Engineer: The target is the CRISPR type III-B/RAMP module-associated protein Cmr5 from an Anaerolineales bacterium, possibly just one domain of it.

Target sequence: MHTKQQKYAQKAYEHSVGITEKYKEKDDPYRQKYGSMSHKLPLLIRKSGLAQALAFVQAKQEDAYNDLLDHLAEAIAWPEATDGAALAQKSRNENLDRYILLTRRVSDALIWYKRFAESVLDVKPTDDVPEGDDS

Starting minibinder: NNLTDDERDDIIEKAAEKVFPKLEKAGSPEEREKIKEKALKKYKKKGMGDMILDSLKDLLEIKIIRLNQ

Co-folded model of the target and the binder:
Amino acid sequence: MHTKQQKYAQKAYEHSVGITEKYKEKDDPYRQKYGSMSHKLPLLIRKSGLAQALAFVQAKQEDAYNDLLDHLAEAIAWPEATDGAALAQKSRNENLDRYILLTRRVSDALIWYKRFAESVLDVKPTDDVPEGDDS
Amino acid sequence: NNLTDDERDDIIEKAAEKVFPKLEKAGSPEEREKIKEKALKKYKKKGMGDMILDSLKDLLEIKIIRLNQ
């Protein structure tokens, strides 16, 4: 029996390694898109909510993004949410208590996908803020 | 280039929070698009890097979609 964090880490690692086996170059557009969304999605969820973030990602119609959602669905194993499309549907249909729990589980799983995006896919959050005011 | 994740997120969130009220006050989808484009140009001129701008863009687009409903 494994903890949920152990399961998330195991799935995220397996999916990330699988991507490197299929897309061997770190600058491959698929790896860059998958990794970049892994870095962005936690913030999109925190600021816009789970349902809106997942719908937004689906609307982009990118294979890498849809695969990330499929992988998250597999890792968290939410009832009746076996792929990314079903996960997004559950995010719109769960009652408040379940929605809050689902949001936490997706966010917790994303900690690992984000970590392995950097360490396995070699996709880094490489942005800066130069000197000066932000107003 | 050496921002922590929390520092990067804070910068993005603060920028979004300054723009959201303007989007809410706008009277049309076309006006919301103009406000988004103006904000992104402003922050780019202030030196925000591409990933921070891309994250901000996504947040503004999600907000616009919700408001246009």
């Amino acid at each position: 029996m494994h903890t949920k964090q152990q399961k998330y880490a195991q799935k995220a690692y397996e999916h990330s390694v699988g991507i490197t086996e299929k897309y061997k170059e770190k600058d491959d557009p698929y790896r860059q898109k998958y990794g970049s969304m892994s870095h962005k999605l936690p913030l999109l969820i925190r600021k816009s909510g789970l349902a809106q973030a997942l719908a937004f990602v689906q609307a982009k119609q990118e294979d890498a993004y849809n695969d990330l959602l499929d992988h998250l669905a597999e890792a968290i194993a939410w009832p009746e949410a076996t792929d990314g499309a079903a996960l997004a549907q559950k995010s719109r249909n769960e009652n408040l208590d379940r929605y809050i729990l689902l949001t936490r589980r997706v966010s917790d799983a994303l900690i690992w996908y984000k970590r392995f995006a950097e360490s396995v896919l070699d996709v880094k959050p490489t942005d800066d803020v130069p000197e000066g005011d932000d107003s | 280039n050496n921002l922590t994740d929390d520092e990067r997120d804070d910068i993005i969130e603060k920028a979004a929070e300054k723009v959201f009220p303007k989007l809410e006050k706008a009277g049309s989808p076309e006006e919301r698009e103009k406000i988004k484009e103006k904000a992104l140009k402003k922050y780019k001129k202030k030196g925000m890097g591409d990933m921070i701008l891309d994250s901000l863009k996504d947040l503004l687009e999600i907000k616009i979609i919700r408001l246009n409903q």

Analyst: Every structure and outcome here comes from a prediction model, and none has been measured.

Engineer: Good or bad for binding: I11M/E61D?

Analyst: Very bad, by the prediction. In the starting design, our baseline, I11 in the binder's first helix rests on target V129, while E61 in its third helix lies against target F56 and forms a salt bridge with K60. With both swaps, the model finds no dependable placement for the binder. Aspartate may be too short to serve both partners, and methionine is more flexible than isoleucine, but I can't separate their effects.

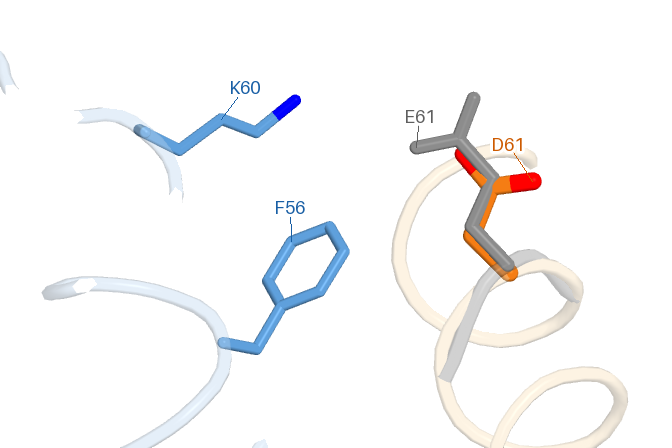
E61D beside target F56 and K60, with the old side chain in gray, the new one in orange and target residues in blue. These views use one predicted model apiece and draw its polar contacts as dashes; the text goes by what most predictions agree on, which may be fewer bonds.

Engineer: Is E17W deleterious to binding of the target?

Analyst: Yes, it is predicted to be deleterious. Binder E17, on the first helix, pairs with the positive charge of target K47. Tryptophan gives up that salt bridge and finds no lasting contact of its own. Binder M51 picks up target K124, but the missing charge pair probably matters more.

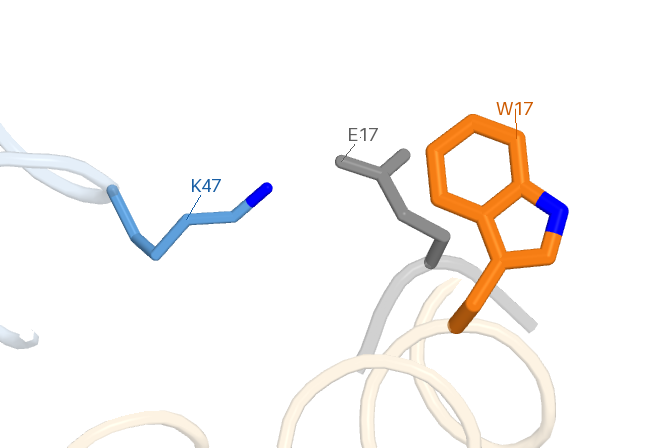
E17W shown with target K47.

Engineer: Does D54P sacrifice binding strength?

Analyst: Yes, a great deal of predicted strength is sacrificed. D54, in the binder's third helix, forms a salt bridge with target K40. The proline variant docks differently, with P54 against target R46, K47 and S48. Proline has no charge and no backbone NH for a helical hydrogen bond, so it may both remove an anchor and distort the helix.

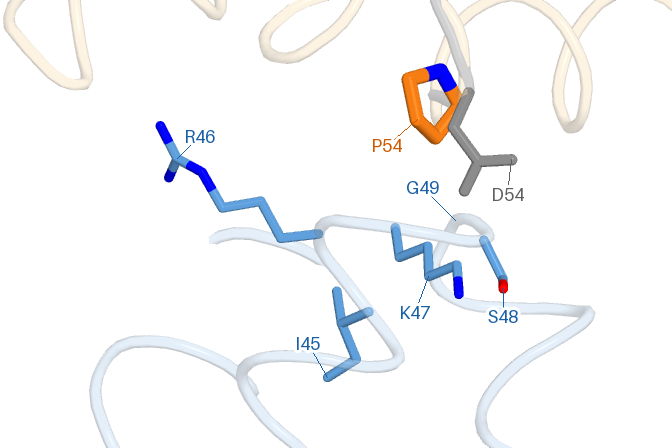
D54P with target residues I45 through G49, the old binder laid onto the new pose.

Engineer: After E13I, how well does this binder bind?

Analyst: Probably about as well as before, so the baseline stays. E13, on the first helix, touches target L43 and K47 and bridges to R46. Isoleucine keeps only the nonpolar contact with L43. However, binder D10 now pairs with R46, and binder R8 reaches target T126. A neighboring acid taking over may explain why the loss is tolerated.

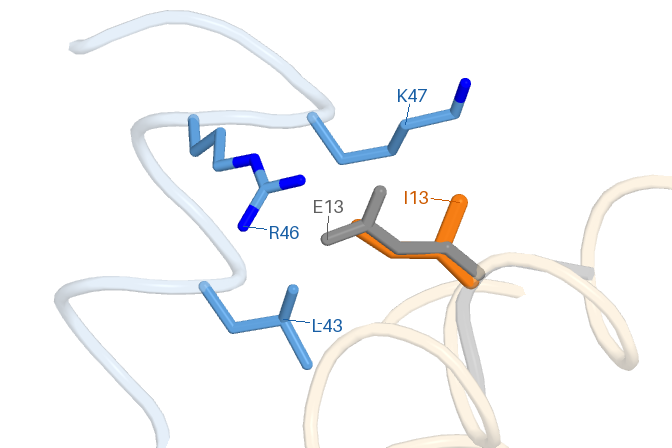
E13I among target L43, R46 and K47.

Engineer: Would you keep the E17A/L59E variant or drop it?

Analyst: Drop it; predicted binding suffers badly. Alanine removes the binder's salt bridge from position 17 to target K47. L59, on the third helix, nestles against target L43, L44 and K47, and glutamate puts a charge on that largely greasy patch. No reliable complex emerges. Burying a charge is usually costly, though either swap could contribute.

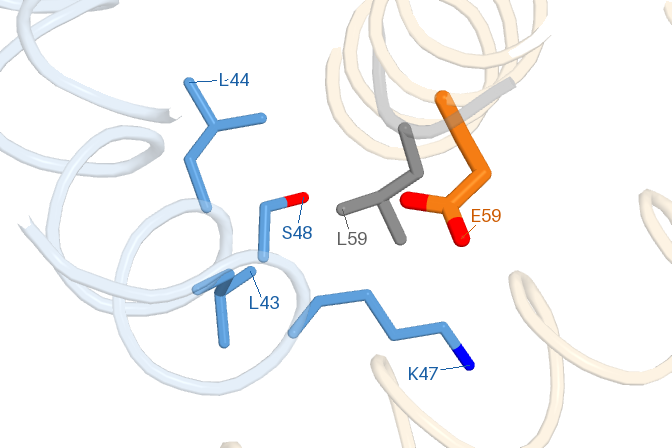
L59E with target L43, L44, K47 and S48.

Engineer: In a hypothetical where the baseline acquires R8K/E13D, which direction would binding move?

Analyst: Sharply downward, the model suggests. Binder R8 lies on target P125, and E13 spans target L43, R46 and K47. Both swaps preserve charge, yet the binder no longer settles into a trustworthy position. Lysine lacks arginine's flat guanidinium group, and aspartate pulls the charge closer to the backbone. Shape may matter here, but this step can't apportion the blame.

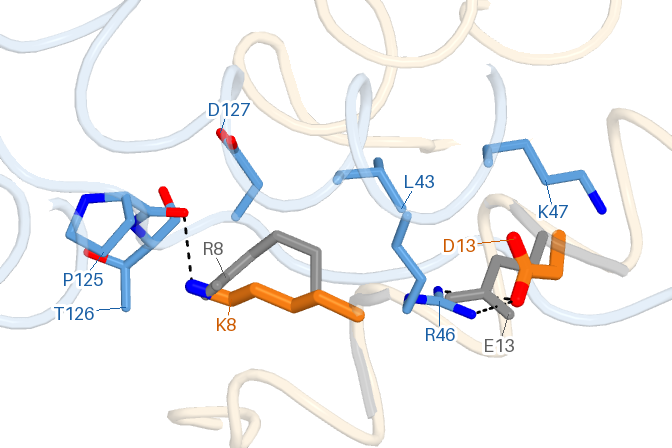
R8K/E13D with target L43, R46, K47 and P125 through D127.

Engineer: Good or bad for binding: E17D?

Analyst: Good, in the prediction, and it becomes the baseline. The shorter acid keeps the salt bridge to target K47. Elsewhere, binder K18 and K46 gain hydrogen bonds to the backbone of D134 and D133 in the target's tail, while binder I52 eases off target D127. Together with the tryptophan result, this suggests position 17 suits an acid. The local contact doesn't explain why aspartate beats glutamate.

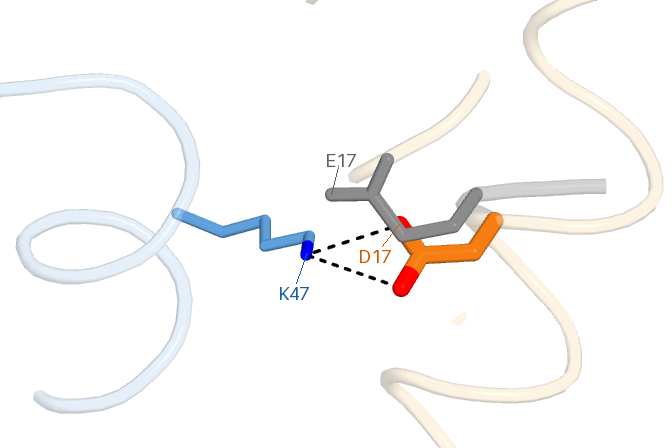
E17D next to target K47.

Engineer: Is G47N deleterious to binding of the target?

Analyst: No, it is predicted to be neutral, and we leave it behind. G47, in a binder loop, only grazes target D128, V129 and P130, and asparagine just brushes V129. Both new hydrogen bonds to the tail disappear, as does binder M48's contact with target P130. Since the outcome holds steady, those contacts probably carry little weight.

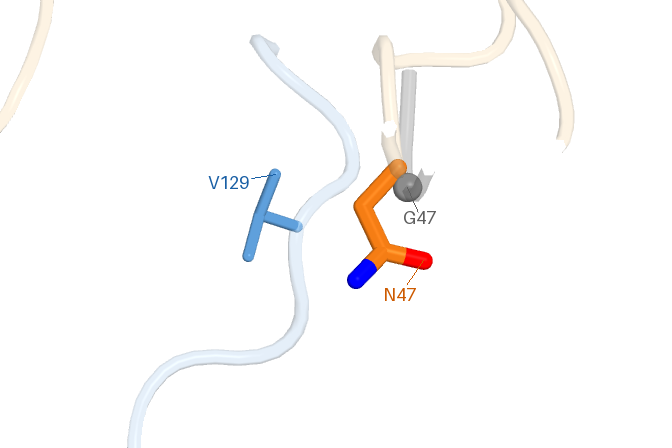
G47N near target V129.

Engineer: Does D5F sacrifice binding strength?

Analyst: Yes, modelled strength is sacrificed. D5, early in the binder's first helix, forms a salt bridge with target K114. Phenylalanine spreads across target H39, K114, E118, K124 and P125, and binder D9 takes over the pairing with K114. But binder L3, D54 and D58 lose packing against target D127, K40 and L44, respectively. I infer that the ring gains local contact by disturbing the wider fit.

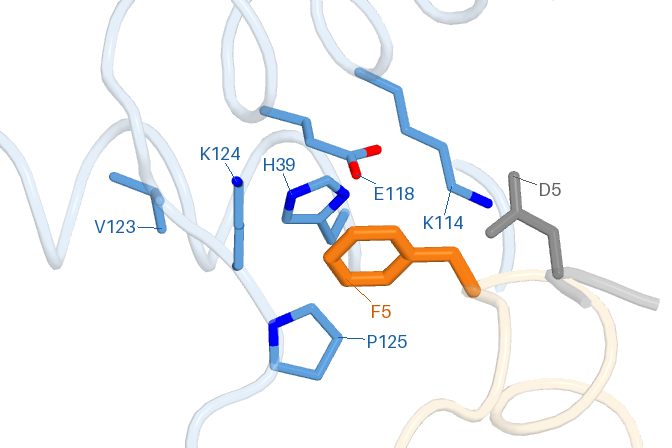
D5F amid target H39, K114, E118, K124 and P125.

Engineer: After K18R, how well does this binder bind?

Analyst: About as well as before, by the prediction, so lysine stays. K18, on the binder's first helix, touches target D134 and hydrogen-bonds to its backbone. Arginine merely skims target S135, while binder I52 regains target D127. Again, a bond to the tail looks dispensable, perhaps because the chain end is mobile.

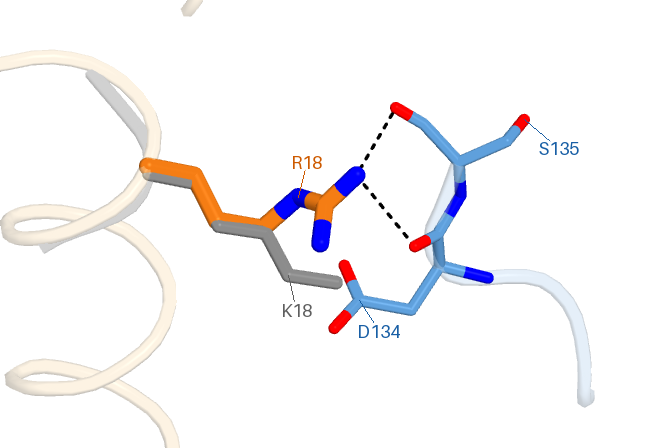
K18R with target D134 and S135.

Engineer: Would you keep the E24D/I52A variant or drop it?

Analyst: Either way; predicted binding doesn't shift, and the baseline stands. Position 24 in the first helix has no persistent target contact with either acid. I52, on the third helix, only brushes the target loop at T126 to D128, and alanine is similarly aloof. Other contacts reshuffle: binder R8 moves from target P125 to V129, D5 reaches P125, D10 pairs with R46, and L3 leaves the loop. Isoleucine's bulk seems to do little here.

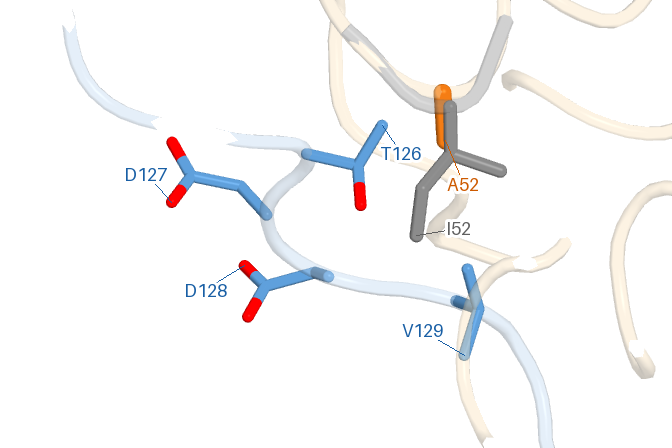
I52A beside target residues T126 through V129.

Engineer: In a hypothetical where the baseline acquires R8K alone, which direction would binding move?

Analyst: Downward, most likely. In this baseline, binder R8 rests on target P125 and bridges to D127, despite sitting near the like charge of target K114. Lysine trades those contacts for a hydrogen bond to the P125 backbone, and binder L3 and K18 lose their hold on target D127 and D134. Arginine's broad tip appears better at packing and pairing at once. R8K may therefore have contributed to the earlier R8K/E13D loss.

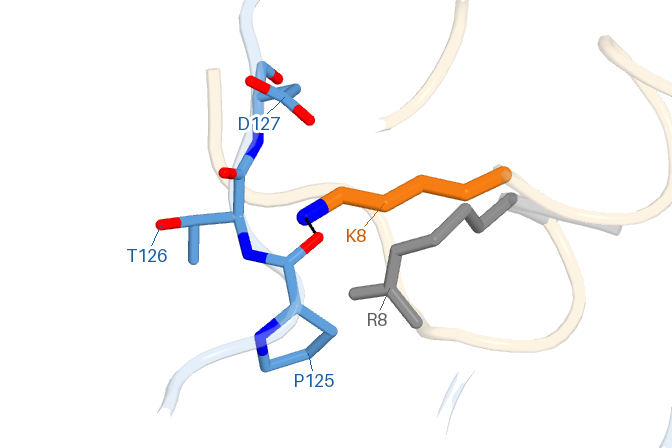
R8K with target P125, T126 and D127.

Engineer: Good or bad for binding: I62V?

Analyst: Bad, according to the model. I62, on the binder's third helix, fits against target L44, S48 and F56. Valine, one carbon smaller, keeps S48 and F56 but no longer reaches L44. Binder L3 and K46 also lose contacts with target V129 and D133. The likeliest reading is that valine underfills a hydrophobic patch.

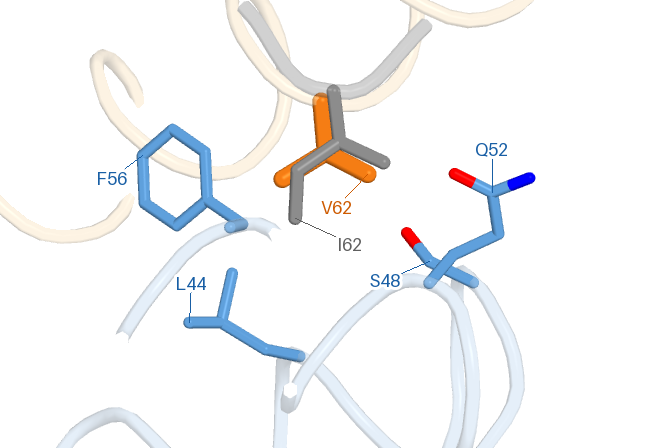
I62V against target L44, S48, Q52 and F56.

Engineer: Is M51F deleterious to binding of the target?

Analyst: No; it is predicted to be advantageous, and it joins E17D in the baseline. M51, in the binder's third helix, touches target S36, H39, P125 and T126. Phenylalanine keeps the last three and exchanges S36 for K40. A rigid ring plausibly fits better between the target's helix and loop, lying along the nonpolar stem of K40. The gain comes even though binder K46 loses its bond to target D133.

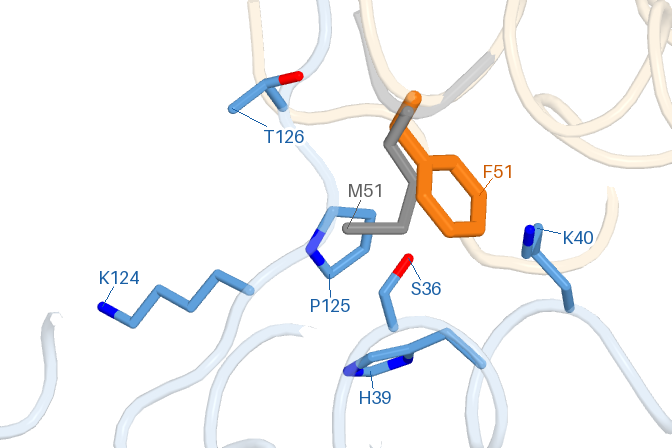
M51F among target S36, H39, K40, P125 and T126.

Engineer: Does G49S sacrifice binding strength?

Analyst: No, predicted strength is preserved, though not improved, so glycine stays. Binder loop residue G49 hardly meets target D128. Serine hydrogen-bonds to the backbone of target T126 and touches D127 and D128, while binder D54 loses some packing on target K40. These may cancel, or an exposed hydrogen bond may gain little over one to water.

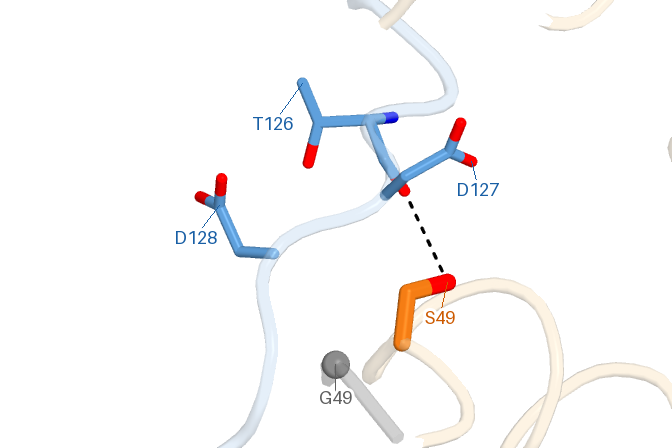
G49S alongside target T126, D127 and D128.

Engineer: After I52R/S55T, how well does this binder bind?

Analyst: Probably better than before, and both swaps are carried forward. Binder I52 only skims target T126 and D128, whereas arginine lies against target D127, making a salt bridge and a backbone hydrogen bond. On the same helix, threonine keeps serine's contact with target K40 and adds a methyl group. Binder G49 also gains a backbone hydrogen bond to D127, and binder I65 reaches target F56. A positive charge suits this acidic loop, but neither swap is tested alone, so the credit belongs to the pair.

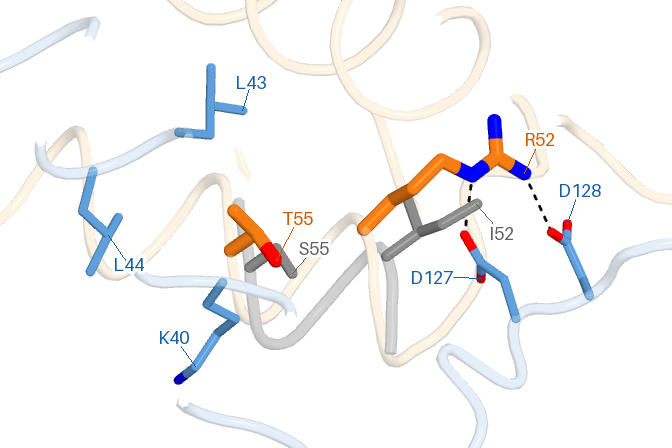
I52R/S55T with target K40, L43, L44, D127 and D128.

Engineer: Which design comes out best overall?

Analyst: The one carrying E17D/M51F/I52R/S55T. It is predicted to bind far better than the start, and its modelled interface is confident.

Final sequence: NNLTDDERDDIIEKAADKVFPKLEKAGSPEEREKIKEKALKKYKKKGMGDFRLDTLKDLLEIKIIRLNQ

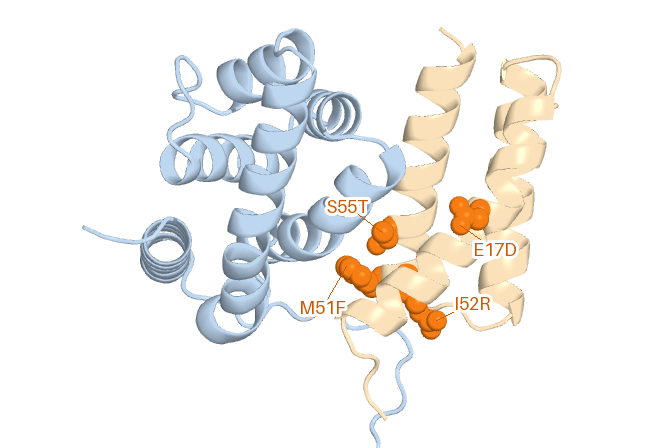
The final complex, with the target in pale blue, the binder in pale orange and side chains that differ from the start as orange spheres.

Engineer: What does this target want from a binder?

Analyst: The predictions favor a nonpolar center ringed by matched charges. Binder I12, L59, I62 and I65 cover target L43, L44 and F56, and position 62 prefers isoleucine's full reach. An aromatic ring at binder position 51 suits target H39, K40 and P125.

Around that center, binder acids meet the target's positive charges: D5 with K114, D17 with K47, D54 and D58 with K40, and E61 with K60. Binder E13 pairs with target R46 and K47 but tolerates isoleucine. Toward the target's P125 to D127 loop, the model favors arginine at binder position 8, and arginine at 52 together with threonine at 55.

The predictions argue against aromatics in place of the acids at 5 and 17, proline at 54, lysine at 8 and valine at 62. A charge at 59, methionine at 11 and shorter acids at 13 or 61 are suspect, though each appears only alongside another swap. Contacts with the target's tail seem to offer little, and neither extra contacts nor an unchanged charge guarantees that predicted binding holds up.